Interviewer: How can a small helical binder cover exposed hydrophobic side chains while accommodating the charged and polar groups around them? That is the problem at this site on a DUF86 domain-containing protein from Lentisphaerota.

The target sequence is MNRDLDRIDHMLLSIEKILTITAVPYDEFMKSFEKQDAASLNFAILGEAAGRLSDEFRAGHPEIPWSSMIGMRNVLIHDYIKTDYRFIWEAAKKNLPSLKTELLKIRKSLS

The starting 64-residue minibinder is MKSLREELEENKGDKKARREILVRRLKEEIKKGNFLAAHVLSSEAQKMGLTKDEAYELFESASQ

Computed backbone of the complex, before any changes:
Amino acid sequence: MNRDLDRIDHMLLSIEKILTITAVPYDEFMKSFEKQDAASLNFAILGEAAGRLSDEFRAGHPEIPWSSMIGMRNVLIHDYIKTDYRFIWEAAKKNLPSLKTELLKIRKSLS
Amino acid sequence: MKSLREELEENKGDKKARREILVRRLKEEIKKGNFLAAHVLSSEAQKMGLTKDEAYELFESASQ
């Protein structure tokens, strides 16, 4: 069993859920605590999976913003009162599509 | 050029200086469209005394 492949698959699944949750107009997302909470949970899962990869694995893929994803999880779990859902929505729209593409390349190289 | 980590370590114990470093980088990341990093920086700057209202206004002004 390849634990790195499992972690990458967990990240991709969480990204897909976030992209689905945020496939609504901005104002609908900003009015919906359910969508906000669901997106936040999946960003936290994304960062947790990223953090469980080895230091060596992450160093081998510098194109991935590992520290930012892990840091995002820390904000969402430990400093949730500081969550700004504008950043959550913008990260989903502006950052996740390219992250998904890069993770799919990494996944292919593992399989 | 100095990394963020290096700048913050040079200002260890100086809460105001660390806040200003974090705010500068936060504005840069928002302008670049790096919102994962920006969110983390906003949280760290607030730990250094940036108010929620100031954080809100920084997002608005930096994103145009």

Designer: Every structure and verdict on binding here is computed rather than measured. The binder's third helix lies against target Met72, Val75, Phe87 and Ala91, while its fourth meets target Arg86 and Glu90.

Interviewer: Each variant mutates the parent, the best binder so far. What does p.Phe35Tyr do in helix 3?

Designer: Predicted binding is essentially unchanged, so the parent stays. Both rings rest on target Phe87, Glu90, Ala91 and Lys94, and the added hydroxyl finds no hydrogen-bond partner on the target.

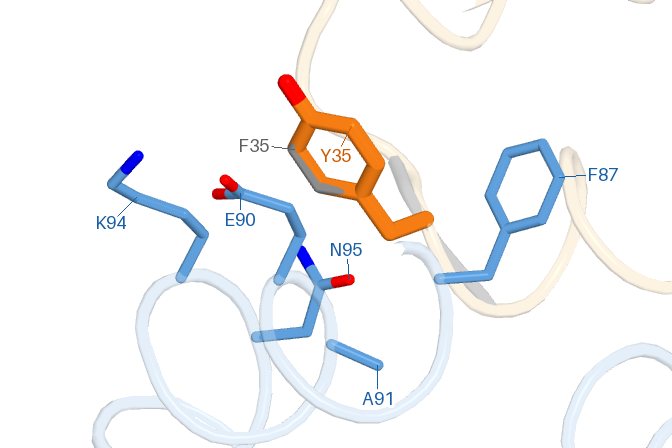
Binder p.Phe35Tyr beside target Phe87, Glu90, Ala91, Lys94 and Asn95, with the old side chain gray, the new orange and the target blue. Here and below, any dashes link polar atoms that lie close in one sampled model; the text follows the consensus of the predictions, so the two can differ.

Interviewer: And p.Phe35Leu, p.Ala37Glu, p.Ala55Arg and p.Tyr56Val together?

Designer: The modelled interface deteriorates sharply, leaving no reliable binding arrangement. Two aromatic contacts are removed and charges arrive near target Ser68 and Arg86, but the cause cannot be isolated.

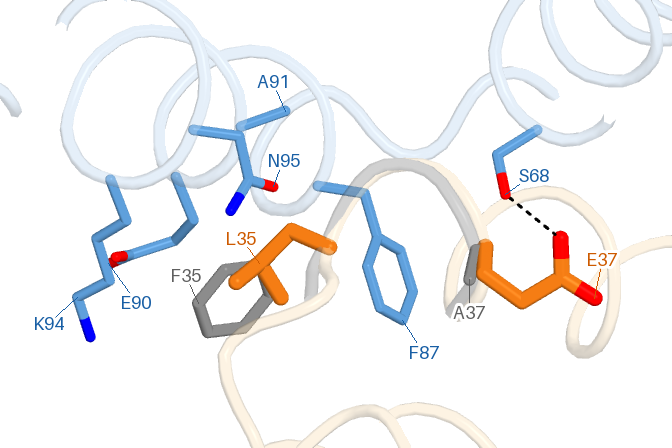
Binder p.Phe35Leu and p.Ala37Glu with target Ser68, Phe87 and Lys94.

Interviewer: What about p.His39Phe, midway along helix 3?

Designer: It is predicted to bind better and becomes the parent. Histidine touches target Met72, Thr83, Phe87 and Ile88 and hydrogen-bonds to the Asp84 backbone. Phenylalanine gives up that bond but also reaches target Val75 and Leu76. A nonpolar ring probably suits this greasy hollow better.

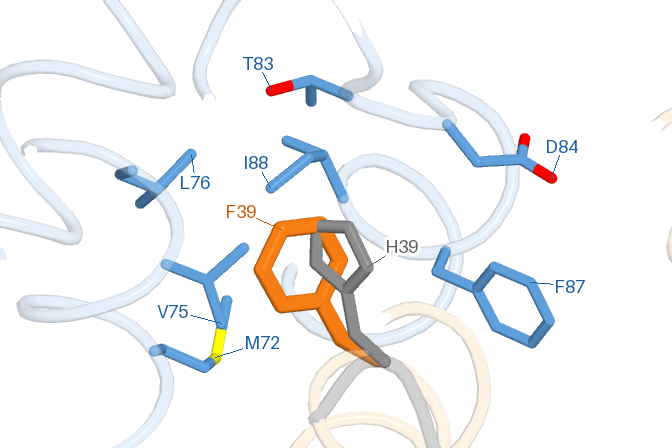
Binder p.His39Phe among target Met72, Val75, Leu76, Asp84 and Phe87.

Interviewer: One turn along, p.Ser42Thr?

Designer: Expected affinity holds level, and serine stays. Either residue leans on target Phe87, and the extra methyl reaches nothing new.

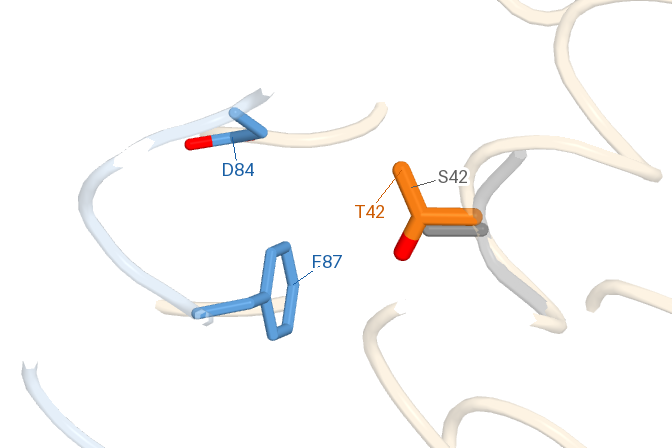
Binder p.Ser42Thr near target Asp84 and Phe87.

Interviewer: Suppose we combine p.Leu26Phe, p.Ala37His, p.Ala38Tyr and p.Phe39Trp?

Designer: That variant is predicted to bind far worse. Binder His37 gains a hydrogen bond to target Ser68, and Trp39 trades target Val75 and Thr83 for Phe43 and Ala91. However, binder Ile30 loses target Phe87. The enlarged side chains at 26, 38 and 39 all meet that ring, so crowding is plausible.

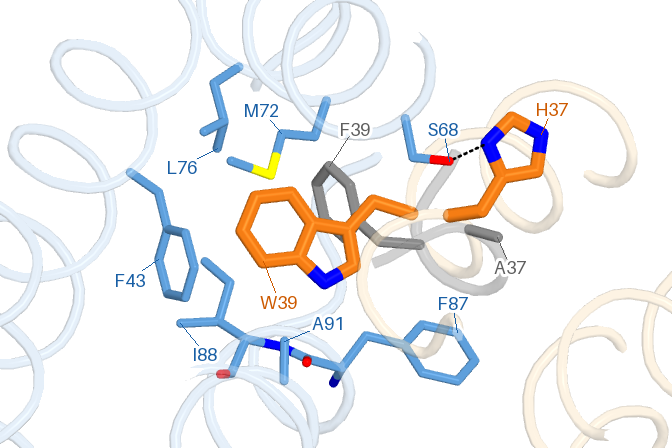
Binder p.Phe39Trp and p.Ala37His with target Phe43, Ser68, Met72 and Phe87.

Interviewer: How about p.Ala37Val, p.Ala38Pro, p.Lys47Glu and p.Lys52Arg?

Designer: They are expected to reduce affinity greatly, and no dependable pose emerges. Proline could disrupt helix 3 where alanine meets target Phe87, and binder Glu47 could repel target Asp79. Neither is tested alone.

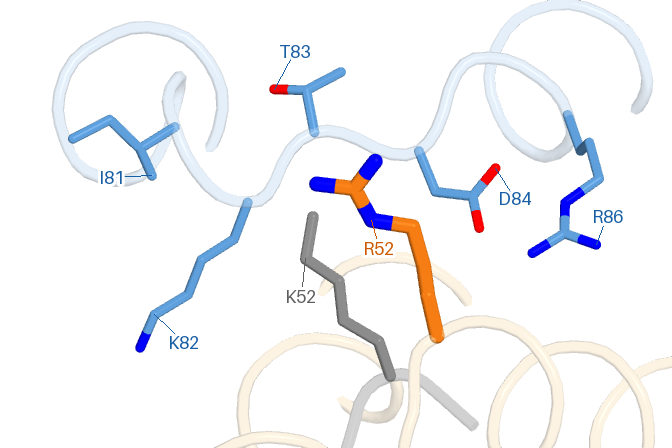
Binder p.Lys52Arg near target Lys82, Asp84 and Arg86.

Interviewer: What happens with p.Leu36Met, early in helix 3?

Designer: The modelled interface improves, and methionine is carried forward. It keeps target Phe43, Pro65 and Met72 and adds Met69, while giving up Ala91 and Asn95. Its flexible, unbranched chain may fit this recess more easily. Farther off, binder Tyr56 and Glu60 regain a backbone hydrogen bond and a salt bridge, respectively, with target Arg86.

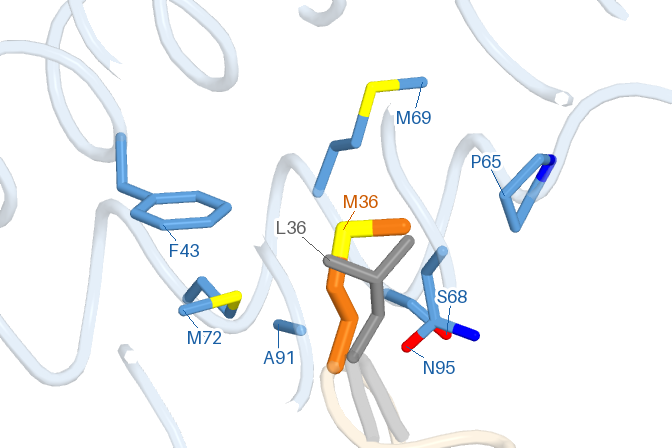
Binder p.Leu36Met among target Phe43, Pro65, Met69 and Met72.

Interviewer: And next door, p.Phe35Gln?

Designer: Predicted binding is worse. Glutamine still lies against target Glu90, Ala91 and Lys94, but binder Leu26 and Ile30 lose target Phe87. Since tyrosine is tolerated, an aromatic ring may help seat this end of the binder.

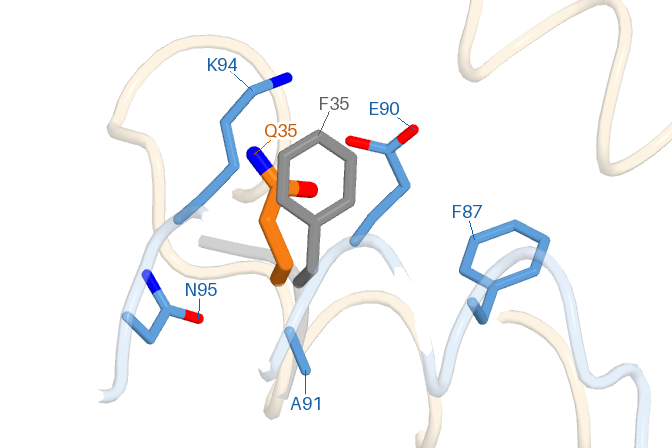
Binder p.Phe35Gln beside target Glu90, Ala91, Lys94 and Asn95.

Interviewer: Take p.Ala37Ser, p.Phe39Tyr, p.Phe59Arg and p.Glu60Asp as a set.

Designer: The modelled interface deteriorates. Binder Tyr39 keeps the ring's contacts and hydrogen-bonds to target Thr83, but Arg59 loses target Glu90 and the shorter Asp60 drops the bridge to target Arg86. Those helix 4 losses may outweigh the new bond.

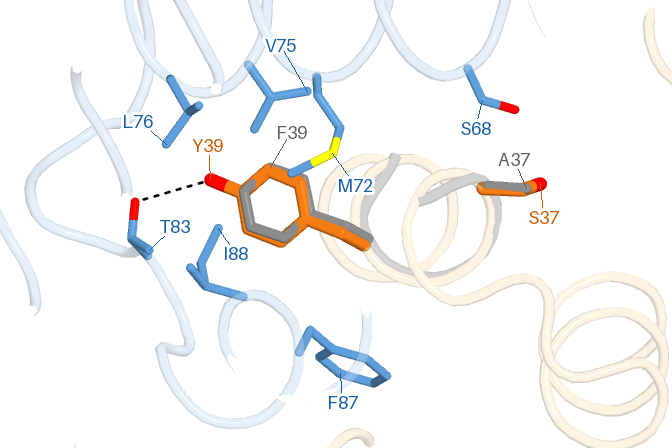
Binder p.Phe39Tyr and p.Ala37Ser with target Ser68, Met72, Thr83 and Phe87.

Interviewer: What does p.Phe59Asp do by itself?

Designer: Expected affinity falls steeply. Phenylalanine covers target Arg86, Phe87 and Glu90, whereas aspartate ends up by target Ser67 as the binder shifts, and the Arg86 salt bridge goes too. A short carboxylate probably cannot replace that broad nonpolar surface, especially beside a glutamate.

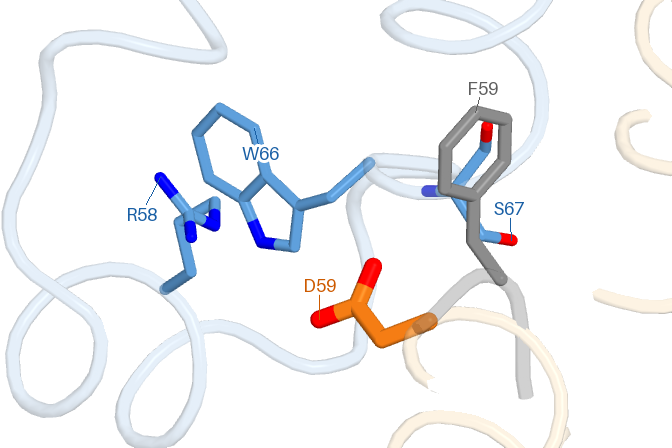
Binder p.Phe59Asp with target Arg58, Trp66 and Ser67, the old binder overlaid on the new pose.

Interviewer: And p.Phe35Lys, p.Phe39Leu, p.Ala55Tyr and p.Phe59Ile?

Designer: This combination is predicted to bind much worse, with no trustworthy placement on the target. Three interface rings disappear at once, and binder Lys35 could repel target Lys94, though individual effects are unresolved.

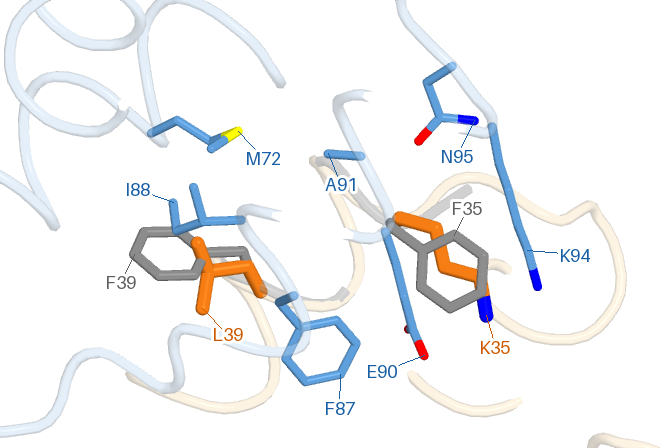
Binder p.Phe39Leu and p.Phe35Lys with target Met72, Phe87 and Lys94.

Interviewer: What about p.Phe39Ile alone?

Designer: It is expected to reduce affinity. Isoleucine retains target Met72, Val75, Phe87 and Ile88 but misses Leu76 and Thr83. Its branch close to the backbone may sit awkwardly in the helix or the hollow.

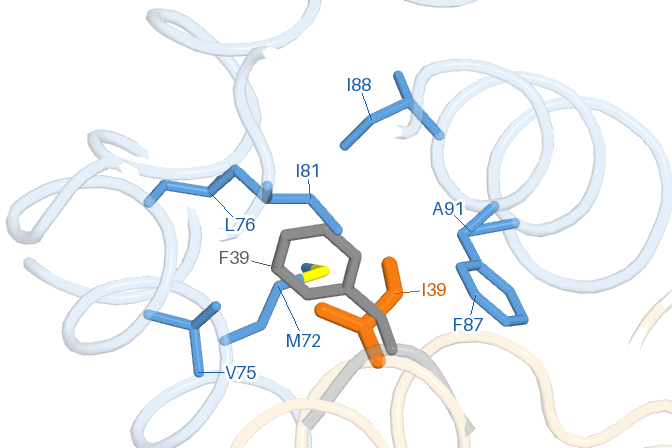
Binder p.Phe39Ile among target Met72, Val75, Leu76 and Phe87.

Interviewer: Over in helix 2, p.Leu26Ile?

Designer: The variant is predicted to bind worse. Leucine touches target Phe87 and isoleucine does not. Binder Ile30 and Ala38 also lose that ring, suggesting that the new shape disturbs neighbouring packing.

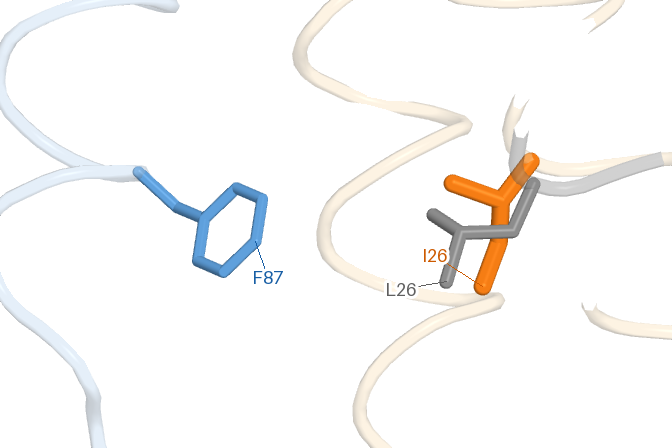
Binder p.Leu26Ile near target Phe87.

Interviewer: How does p.Phe39Leu fare on its own?

Designer: The modelled interface is about as good, and the parent keeps phenylalanine. Leucine holds only target Met72 and Phe87, even less than isoleucine does, so contacts do not explain the result. Shape or helix preference may matter more than reach.

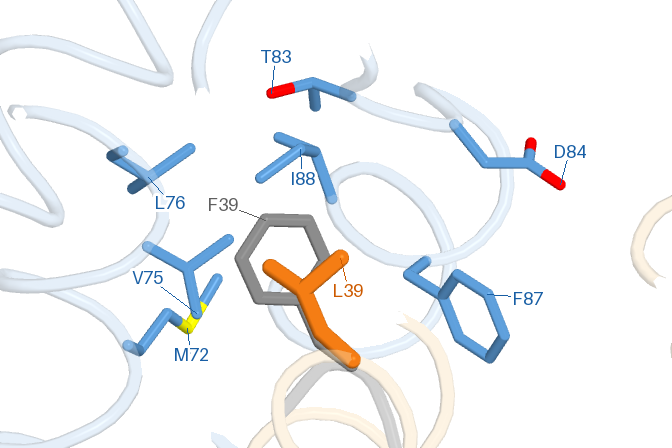
Binder p.Phe39Leu among target Met72, Val75, Leu76 and Phe87.

Interviewer: And p.Gly33Leu, in the loop before helix 3?

Designer: Predicted affinity drops. The backbone hydrogen bond to target Asn95 survives, but binder Leu26 and Ile30 come away from target Phe87. Glycine may permit a turn that leucine strains.

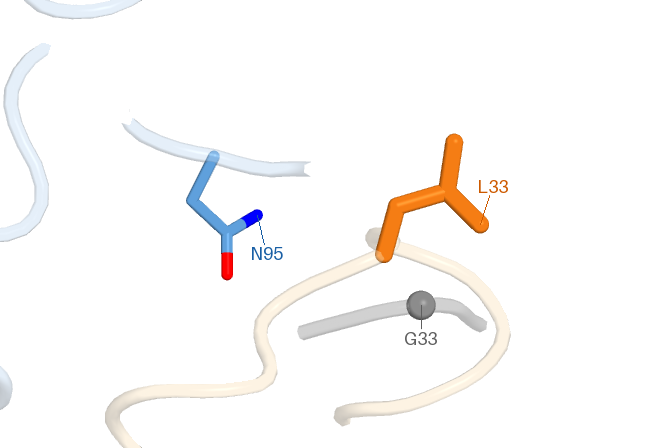
Binder p.Gly33Leu beside target Asn95.

Interviewer: What follows from p.Leu26Ala, p.Ala38Gly, p.Ser43Ala and p.Tyr56Arg?

Designer: Together they are expected to enhance affinity, and all four enter the parent. Binder Ala26 leaves target Phe87 and Gly38 only grazes it, while Phe35 regains it. Binder Ala43 keeps target Val75, and Arg56 lacks tyrosine's packing and backbone bond with target Arg86. Smaller side chains might let the helices settle around target Phe87, but the contacts do not clearly explain the gain, and no single mutation earns the credit.

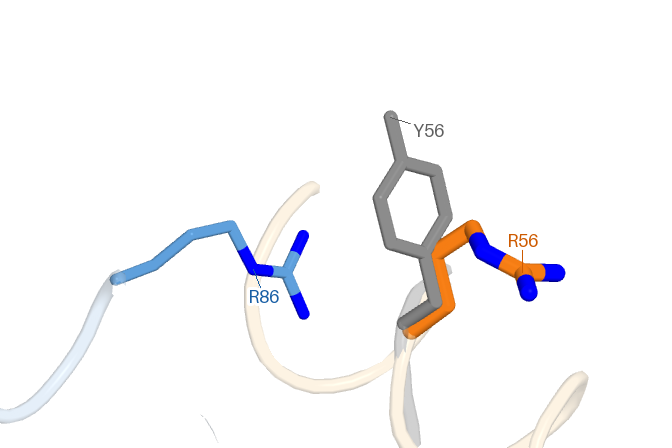
Binder p.Tyr56Arg near target Arg86.

Interviewer: And p.Gly33Lys, p.Phe39Ile, p.Arg56Ala and p.Phe59Trp?

Designer: The modelled interface deteriorates, so they are set aside. Binder Lys33 and Trp59 preserve their predecessors' contacts, and Ala56 has no steady partner. Ile39 loses target Val75, Leu76 and Thr83 while gaining Ile88, and the salt bridge to target Arg86 breaks. Isoleucine is also unfavourable alone, so it may contribute.

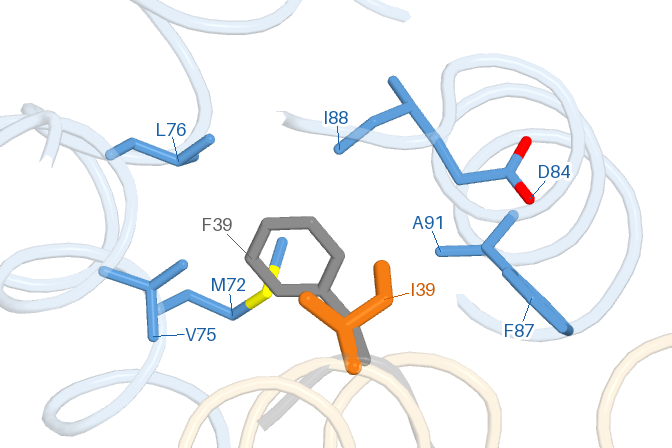
Binder p.Phe39Ile among target Met72, Val75, Leu76 and Phe87.

Interviewer: Which design comes out best overall?

Designer: The one carrying p.Leu26Ala, p.Leu36Met, p.Ala38Gly, p.His39Phe, p.Ser43Ala and p.Tyr56Arg. It is predicted to bind far better than the start, with a confidently modelled interface.

Its sequence is MKSLREELEENKGDKKARREILVRRAKEEIKKGNFMAGFVLSAEAQKMGLTKDEARELFESASQ

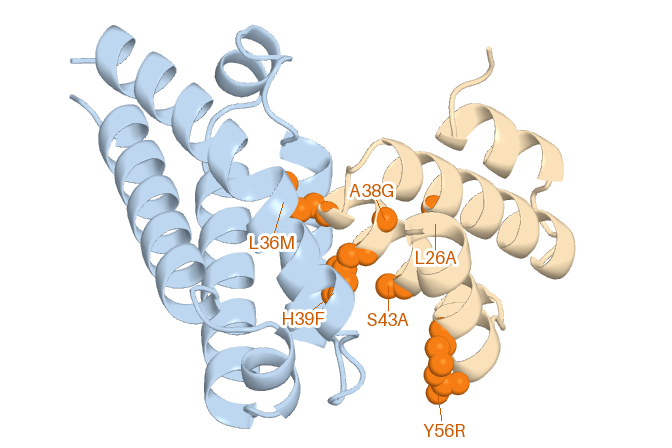
The whole final complex, with the target pale blue, the binder pale orange and side chains that differ from the start as orange spheres.

Interviewer: So what does this target want from a binder?

Designer: The predictions favor nonpolar coverage of target Met72 and Phe87. On the binder, that means methionine at 36, reaching target Met69, and phenylalanine at 39, where leucine does about as well. They favor an aromatic ring at 35 against target Ala91 and Lys94, and phenylalanine at 59 across target Arg86, Phe87 and Glu90. Around that core, the best design keeps binder Gly33 and Phe35 backbone-bonded to target Asn95, and Glu60 paired with target Arg86. Small residues at binder 26, 38 and 43 are favored as part of a set with Arg56.

The predictions argue against aspartate at binder 59, glutamine at 35, isoleucine at 26 or 39, leucine at 33, and several bulky additions around target Phe87 at once.